Side-chain substitutions in a minibinder for spermidine N(1)-acetyltransferase

The target is spermidine N(1)-acetyltransferase from Negativicutes.

Target sequence: MEKIIKTGKRLRFRQATEADMDYIMEVEYKPGNAKYVIPYTREVHMQTLDTPSATHLIIETIDAKEKVGFLMIAGLDNPSKEIEWTRIILDTKGKGYGQETLEMLKSWAFDDLKFHRAWLDCKDYNARALHVYEKAGLVREGLIRETILTDGVYENLIILGILDREYFAMKKEQEK

Starting binder sequence: MEVLIDSMDGVRLYRRQDEDGDYVYRFVDEDGKVVFTFKIKEEYKPLEDNFSYFYWHLIRPLL

This is the structural model for those sequences.
């Protein structure tokens, strides 16, 4: 039975199940996606699929139920009410799905789950993702220098976050 | 032979090969409890090179 977590204008978040694992592996390992993330094994994905603290969500179109990406989430049971969007991967480009996904993530975190803070990290050279995150209202909080080693090359991560009061302030401004 | 690969905040990452030659990774907490484990046919260099990333994003939330 499907479990729908959040519904937006064109997209919905559906709880991932084991049946989605082939899709998750396929999308994560596409060259255009794989260079921006540390590749996880199938076993790592399976063990974080649906736990009290962590989950995977499938991003689907509402009309055709077409899979367009997936999410990894952590910190769902965090007593300090800090949620991490550990992975945001979209397979379909050029349709504004990244922007809609982030709006849905913010609403889910702050309207539905009542979290205080949401955050993620991002490789510093991922200019497109950084632009999308900042446009969505996430704030650069720091740079962790040379913290990732990929094929002998050290890479930096940028930390971005957003607070509940910042989300609600943006929401009120948009309502004017 | 099990080898200590890395540690962070009391959690230790061990690697060994089993009888079939597969690599077994074990994440062990301060009390000796295995909190995460899996097996893979090849060395998993992304994990071995980036244990702090895995600890922070995968392991710590499970503790």
């Amino acid at each position: 039975m499907e479990k729908i977590i959040k519904t937006g204008k064109r997209l919905r978040f559906r709880q991932a199940t084991e049946a989605d694992m082939d899709y998750i592996m396929e999308v994560e390992y596409k060259p255009g996606n794989a260079k921006y993330v540390i590749p996880y094994t199938r076993e790592v994905h399976m063990q974080t699929l649906d736990t009290p603290s962590a989950t995977h969500l499938i991003i689907e179109t509402i009309d055709a139920k077409e899979k367009v990406g997936f999410l990894m989430i952590a910190g769902l049971d965090n007593p300090s009410k800090e949620i991490e969007w550990t992975r945001i991967i979209l397979d379909t480009k050029g349709k504004g799905y990244g922007q809609e996904t982030l709006e849905m993530l913010k609403s889910w975190a702050f309207d539905d789950l009542k979290f205080h803070r949401a955050w993620l990290d991002c490789k510093d050279y991922n200019a497109r993702a950084l632009h999308v995150y900042e446009k969505a209202g996430l704030v650069r909080e720091g740079l962790i220098r040379e913290t990732i080693l990929t094929d002998g090359v050290y890479e930096n991560l940028i930390i971005l976050g957003i607070l509940d009061r910042e989300y609600f302030a943006m929401k009120k401004e948009q309502e004017k | 032979m099990e080898v200590l690969i890395d540690s962070m905040d009391g959690v230790r990452l061990y690697r060994r090969q089993d009888e079939d030659g597969d690599y077994v990774y074990r994440f062990v907490d301060e009390d000796g409890k295995v909190v995460f484990t899996f097996k893979i046919k090849e060395e998993y260099k992304p994990l071995e090179d980036n244990f702090s990333y895995f600890y922070w994003h995968l392991i710590r939330p499970l503790l």

All structures and outcomes here are computed predictions, and none has been tested by experiment.

Design 1 applies Phe36Met/Tyr44Phe to the starting binder, our first baseline. There is reason to expect that the pair makes binding much weaker. In the baseline, the binder's Phe36, on strand 4, rests against target Val44 and Gln47, while its loop residue Tyr44 touches target Thr41 and hydrogen-bonds to the backbone of target Pro39. The variant cannot be placed reliably on the target. Losing the tyrosine hydroxyl is a plausible cause, but the two substitutions are not separated here.

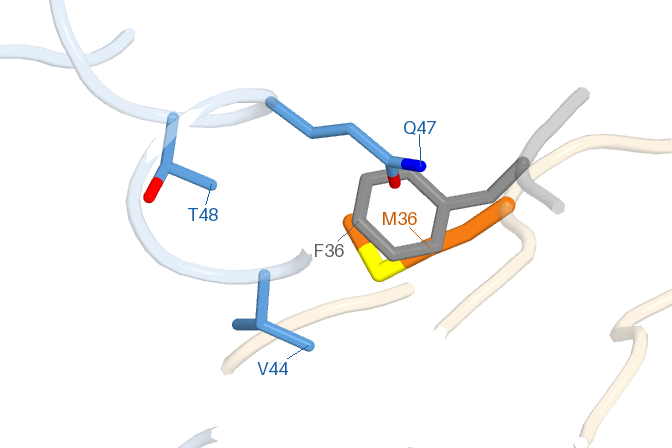
Phe36Met beside target Val44, Gln47 and Thr48, with the old side chain in gray, the new one in orange and target residues in blue. Throughout, dashed lines are the polar contacts of just the one model drawn; a bond that most other predictions lack is treated as absent in the text.

Design 2 is Phe36Met/Glu43Ile, and predicted binding rises. The binder's Met36 keeps the contact with target Gln47 but loses Val44, and its loop position 43 has no lasting target contact as either residue, so the contacts do not explain the gain. Since Met36 is tolerated here, Tyr44Phe is the likelier problem in design 1. Design 2 becomes the baseline.

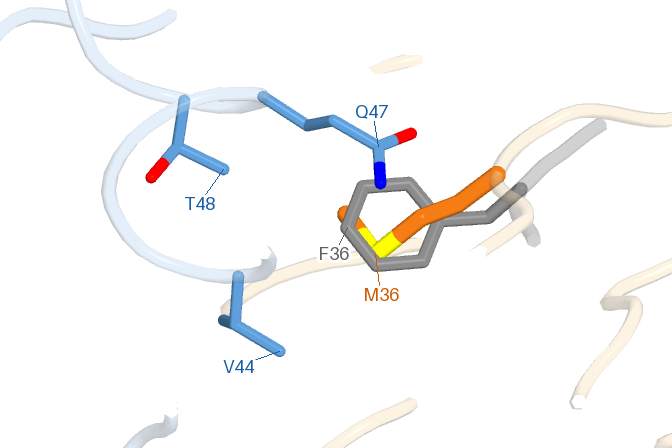
Phe36Met with target Val44, Gln47 and Thr48.

Design 3 is Leu58Met, and its modelled complex is less tight than the baseline's. Leu58, on the binder's helix 2, sits against target Tyr40 and Val44. Methionine also reaches target Thr48 and Met72, but the binder's Tyr53 loses touch with target Tyr40. The longer, more flexible chain may disturb the neighboring packing. Leucine stays.

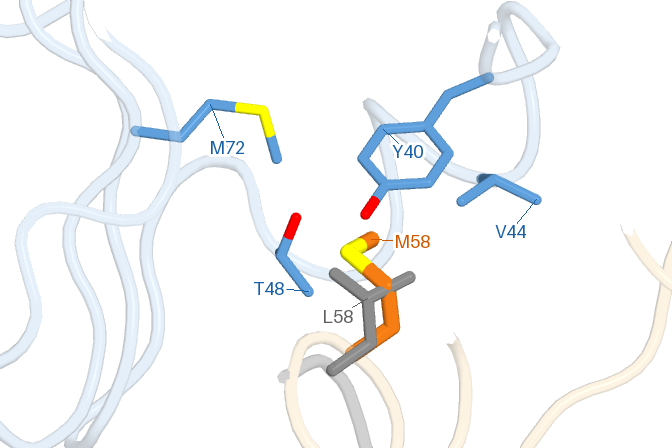
Leu58Met among target Tyr40, Val44, Thr48 and Met72.

Design 4 is Met36Phe/Thr37Pro, which is expected to weaken binding. The binder's Phe36 covers target Val44, Gln47 and Thr48, where methionine meets only Gln47, and its Pro37 retains the backbone hydrogen bond to target Gln47. These contacts do not account for the loss. Proline lacks an amide hydrogen and often fits poorly in a strand, but either substitution could be responsible, and neither is kept.

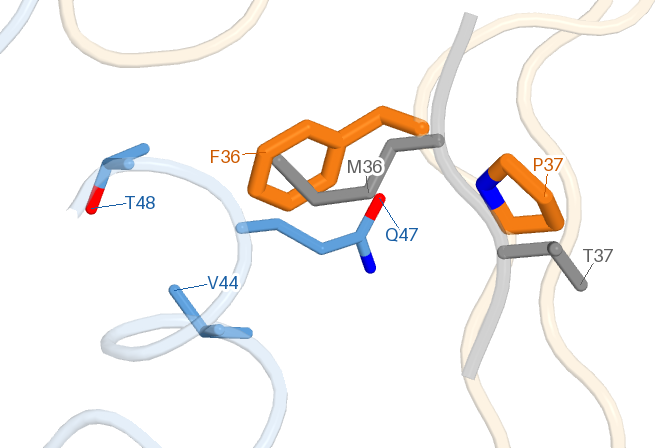
Met36Phe/Thr37Pro beside target Val44, Gln47 and Thr48.

In design 5, with Leu58Trp, computed binding drops. Tryptophan keeps leucine's contacts with target Tyr40 and Val44 and adds Thr48 and Met72. Elsewhere, the binder's Ile40 settles against target Thr41, while its Tyr44 loses a hydrogen bond to that residue's backbone. Two larger side chains have now touched more of the target and fared worse, suggesting that shape matters more than reach at this position. The baseline stands.

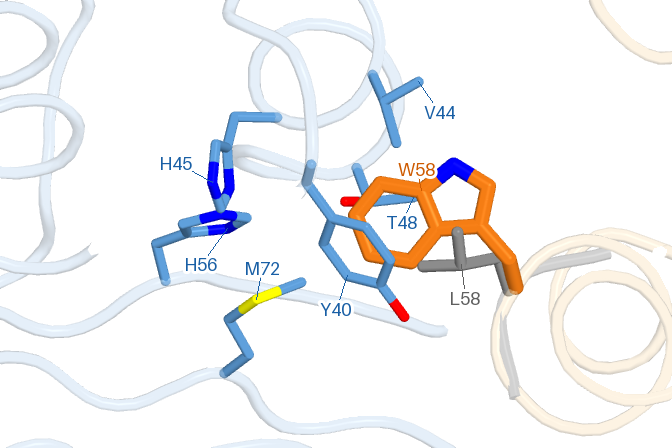
Leu58Trp among target Tyr40, Val44, His45, Thr48, His56 and Met72.

Design 6, the Pro46Met variant, is predicted to bind far less tightly than the baseline. Pro46, in the binder's helix 1, lies against target Pro39, and with methionine no dependable binding arrangement emerges. Proline offers a compact nonpolar ring and restricts the backbone, so it may hold this segment in a shape that suits the target. It is retained.

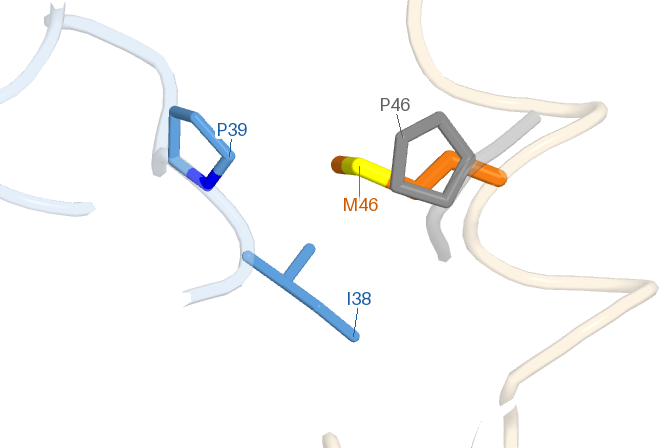
Pro46Met next to target Ile38 and Pro39.

Design 7 is Met36Pro/Tyr53Val, and we have reason to expect much weaker binding. In the baseline, the binder's Met36 touches target Gln47, and its Tyr53, on helix 2, lies among target Ile38, Tyr40, Ile148 and Leu157. The variant's position on the target is uncertain. Valine is probably too small for that largely nonpolar patch, and proline may distort the strand, but we cannot divide the blame. Both are discarded.

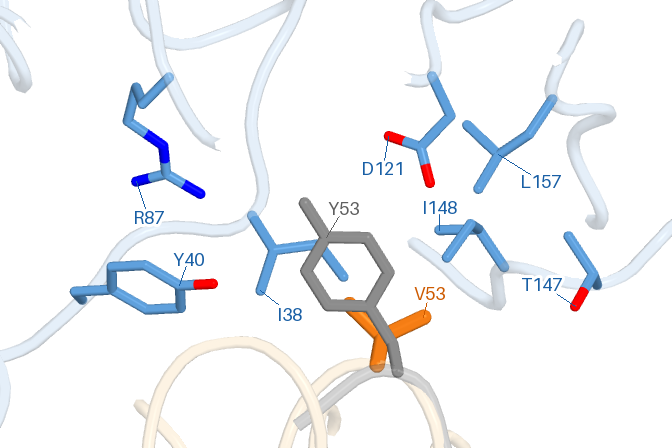
Tyr53Val, laid onto the earlier design's pose, with target residues including Ile38, Tyr40, Ile148 and Leu157.

With Lys39Glu/Phe54Tyr, design 8, predicted binding stays about level. Binder position 39, on strand 4, only grazes target Glu43 with either charge. On helix 2, the binder's Tyr54 keeps phenylalanine's contacts with target Ile38 and Tyr40 and adds a hydrogen bond to the backbone of target Pro39. Strand 4 gains some packing, but the binder's Tyr44 loses its bond to the target Thr41 backbone, and its Asn50 draws away from target Ile38 and Ile148. Gains and losses may cancel, and the baseline is unchanged.

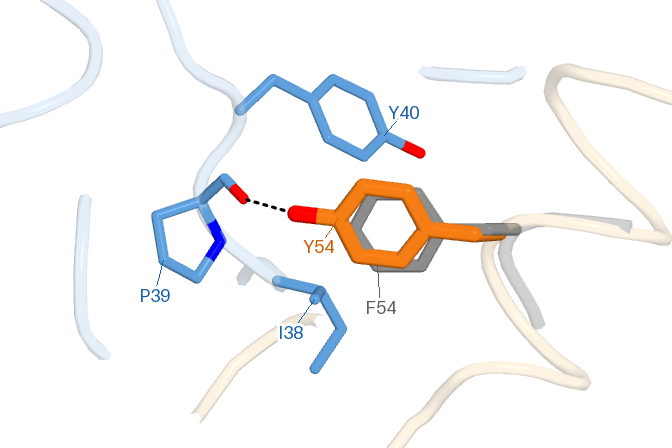
Phe54Tyr with target Ile38, Pro39 and Tyr40.

Design 9 carries Thr37Lys/Phe54Trp, and its complex is computed to be tighter than the baseline's. The binder's Lys37 makes the same backbone bond to target Gln47 as threonine, while its Trp54 extends beyond target Ile38 and Tyr40 to Val44. Binder Met36, Phe38 and Leu58 gain contacts with target Val44, Thr41 and Thr48, respectively. In exchange, binder Asn50 and Tyr53 lose target Ile38 and Tyr40, respectively, and binder Tyr44 loses its bond to the target Thr41 backbone. The broader indole ring plausibly fills this nonpolar surface better, although it is not tested alone. Both substitutions enter the baseline.

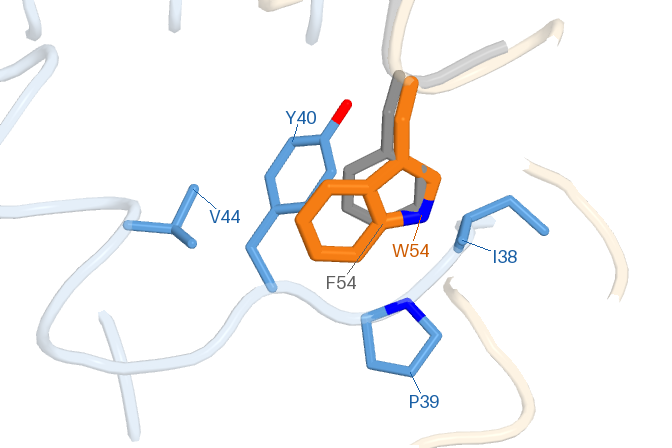
Phe54Trp with target Ile38, Pro39, Tyr40 and Val44.

Design 10 is Met36Tyr/Pro46Gly, which is expected to make binding much weaker. It replaces the binder's methionine against target Val44 and Gln47 and its proline against target Pro39, and no trustworthy model of the complex results. Glycine removes both the ring and its backbone restraint. That fits our reading of design 6, though the tyrosine may contribute too. Neither substitution is kept.

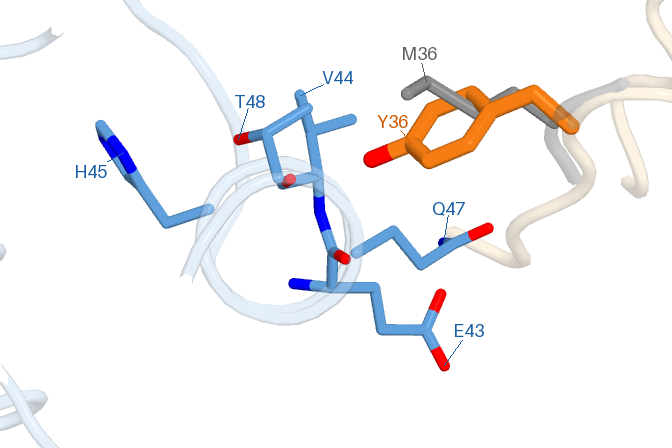
Met36Tyr, laid onto the earlier design's pose, with target Glu43, Val44, His45, Gln47 and Thr48.

In design 11, with Ile40Thr, modelled binding rises. This residue on the binder's strand 4 only brushes target Thr41 before and after, so the contacts offer no explanation. Threonine preserves the beta branching that strands favor while being smaller and more polar, which might suit the edge of an interface. Design 11 becomes the baseline.

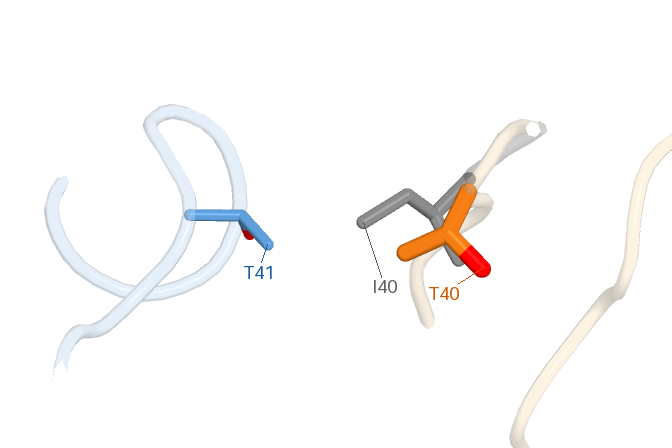
Ile40Thr beside target Thr41.

Design 12, the Lys37Asp variant, is predicted to bind about as tightly as the baseline. The backbone hydrogen bond to target Gln47 survives the charge reversal, and the binder's Asn50 regains contact with target Ile38. A residue that engages the target through its main chain can plausibly carry either charge. The baseline keeps lysine.

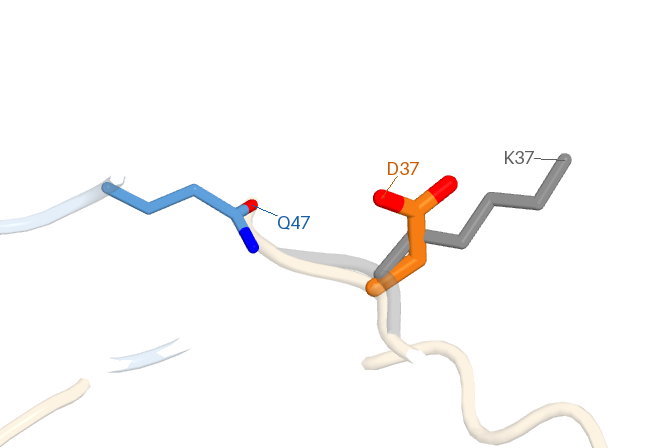
Lys37Asp beside target Gln47.

Design 13 is Lys37Ala, expected to make binding neither stronger nor weaker. Cutting the side chain back to a methyl group again leaves the backbone bond to target Gln47 intact. Lysine stays, but it seems to contribute little, which points indirectly to the binder's Trp54 as the more useful substitution in design 9.

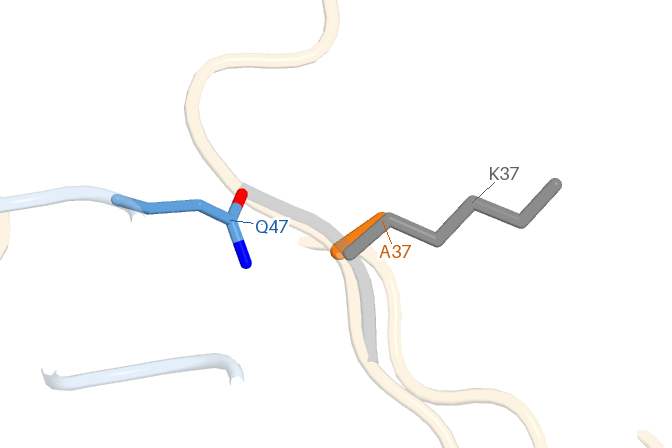
Lys37Ala beside target Gln47.

With Tyr44Met, design 14, predicted binding drops sharply. Methionine in this binder loop still touches target Thr41 and also meets target Tyr40, but the hydrogen bond to the target Pro39 backbone is gone. Both replacements tried here, phenylalanine and methionine, lack the hydroxyl, suggesting that nonpolar contact cannot make up for that bond. Tyrosine remains.

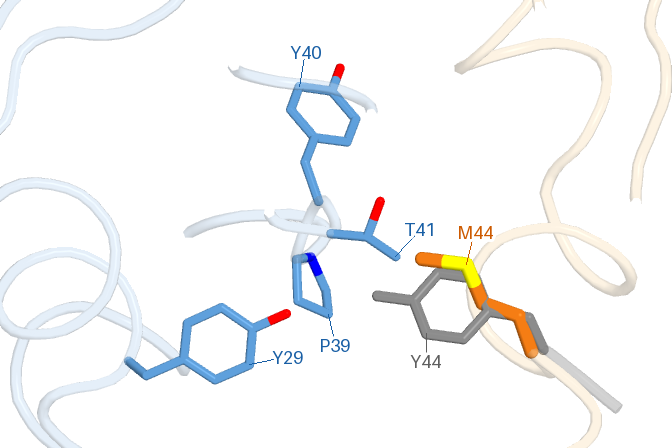
Tyr44Met with target Tyr29, Pro39, Tyr40 and Thr41.

Design 15 is Met36Phe/Pro46Lys, and its modelled complex is far less tight than the baseline's. The binder's Phe36 adds target Thr48 to Val44 and Gln47, and its Lys46 still touches target Pro39. Binder Arg60 gains a salt bridge with target Glu84, and binder Asn50 meets target Ile38, but binder Phe38 and Trp54 lose target Thr41 and Ile38, respectively. Every variant lacking Pro46 has fared much worse, so proline's rigidity may matter more than simple contact, though Phe36 could share the cost. The pair is set aside.

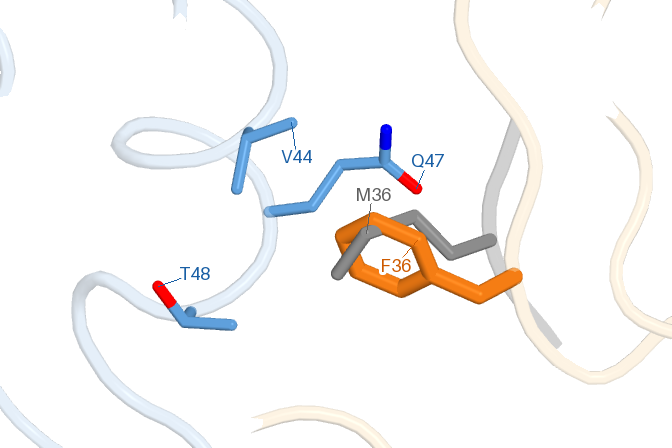
Met36Phe with target Val44, Gln47 and Thr48.

Design 16 is Arg60Tyr/Leu62Lys, and there is reason to expect weaker binding. On the binder's helix 2, Arg60 lightly touches target Glu84 and Trp119, whereas tyrosine finds no consistent partner. The binder's Leu62 rests on target Thr51, whereas lysine merely skims target Gln47 and Ser53. The cost could come from losing leucine's packing, from losing a positive charge near a glutamate, or from both. The baseline stands.

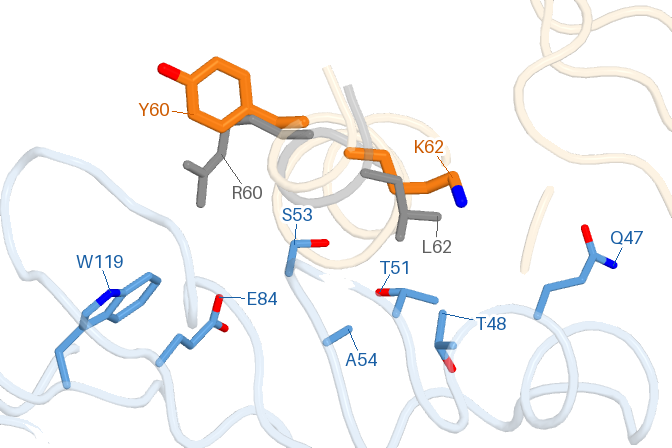
Arg60Tyr/Leu62Lys with target residues including Gln47, Thr51, Ser53, Glu84 and Trp119.

In design 17, with His57Gln/Leu62Tyr, computed binding drops steeply. His57, on the binder's helix 2, hydrogen-bonds to target Glu84 and Asp121 and lies against Glu84 and Trp119. Glutamine keeps only the bond to Glu84. The binder's Tyr62 spreads from target Thr51 to Thr48 and Ala54, and its Tyr53 picks up a bond to target Asp121. However, binder Lys39 and Pro61 lose their backbone bonds to target Glu43 and Ser53, respectively, and Pro61 leaves target Ala74. The histidine ring may be hard to replace, or the bulky tyrosine may displace the end of the helix. Neither substitution is kept.

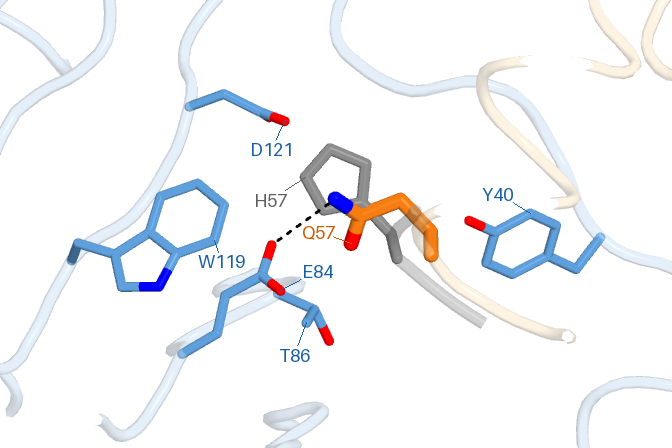
His57Gln with target Tyr40, Glu84, Thr86, Trp119 and Asp121.

The best design overall is design 11, which carries Phe36Met/Thr37Lys/Ile40Thr/Glu43Ile/Phe54Trp. It is predicted to bind far better than the starting binder, and its interface is modelled with confidence.

Final binder sequence: MEVLIDSMDGVRLYRRQDEDGDYVYRFVDEDGKVVMKFKTKEIYKPLEDNFSYWYWHLIRPLL

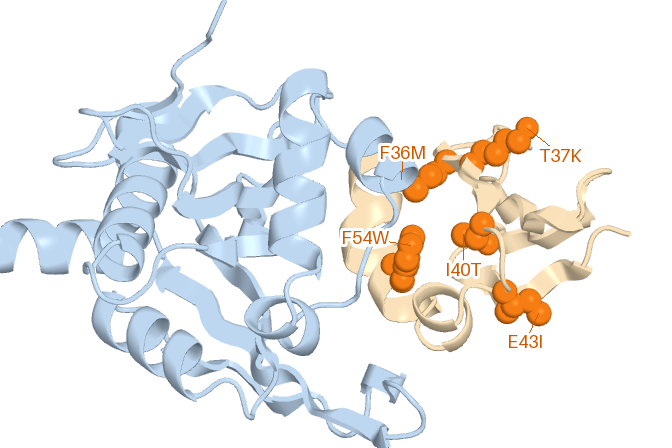
The whole final complex, with the target in pale blue, the binder in pale orange and the side chains that differ from the start as orange spheres.

The predictions favor a binder whose helix 2 covers the target's nonpolar surface with well-fitted side chains: Tyr53 against target Ile38, Ile148 and Leu157, Trp54 against target Ile38, Tyr40 and Val44, and Leu58 against target Tyr40, Val44 and Thr48. Around target Pro39, they favor the binder's hydrogen-bonding Tyr44 and rigid Pro46. They also favor keeping binder His57 between target Glu84 and Asp121, and binder Leu62 on target Thr51, although the evidence for binder positions 53, 54, 57 and 62 comes only from paired substitutions.

Along the binder's strand 4, the favored design packs with Met36 and Phe38, makes backbone hydrogen bonds from positions 37 and 39, and has a small polar threonine at 40. Position 37 accepts lysine, aspartate or alanine about equally. The predictions argue against removing the binder's Tyr44 hydroxyl, replacing its Pro46 or enlarging its Leu58 and, less certainly, against proline in strand 4. On this target, touching more residues does not by itself bring tighter predicted binding.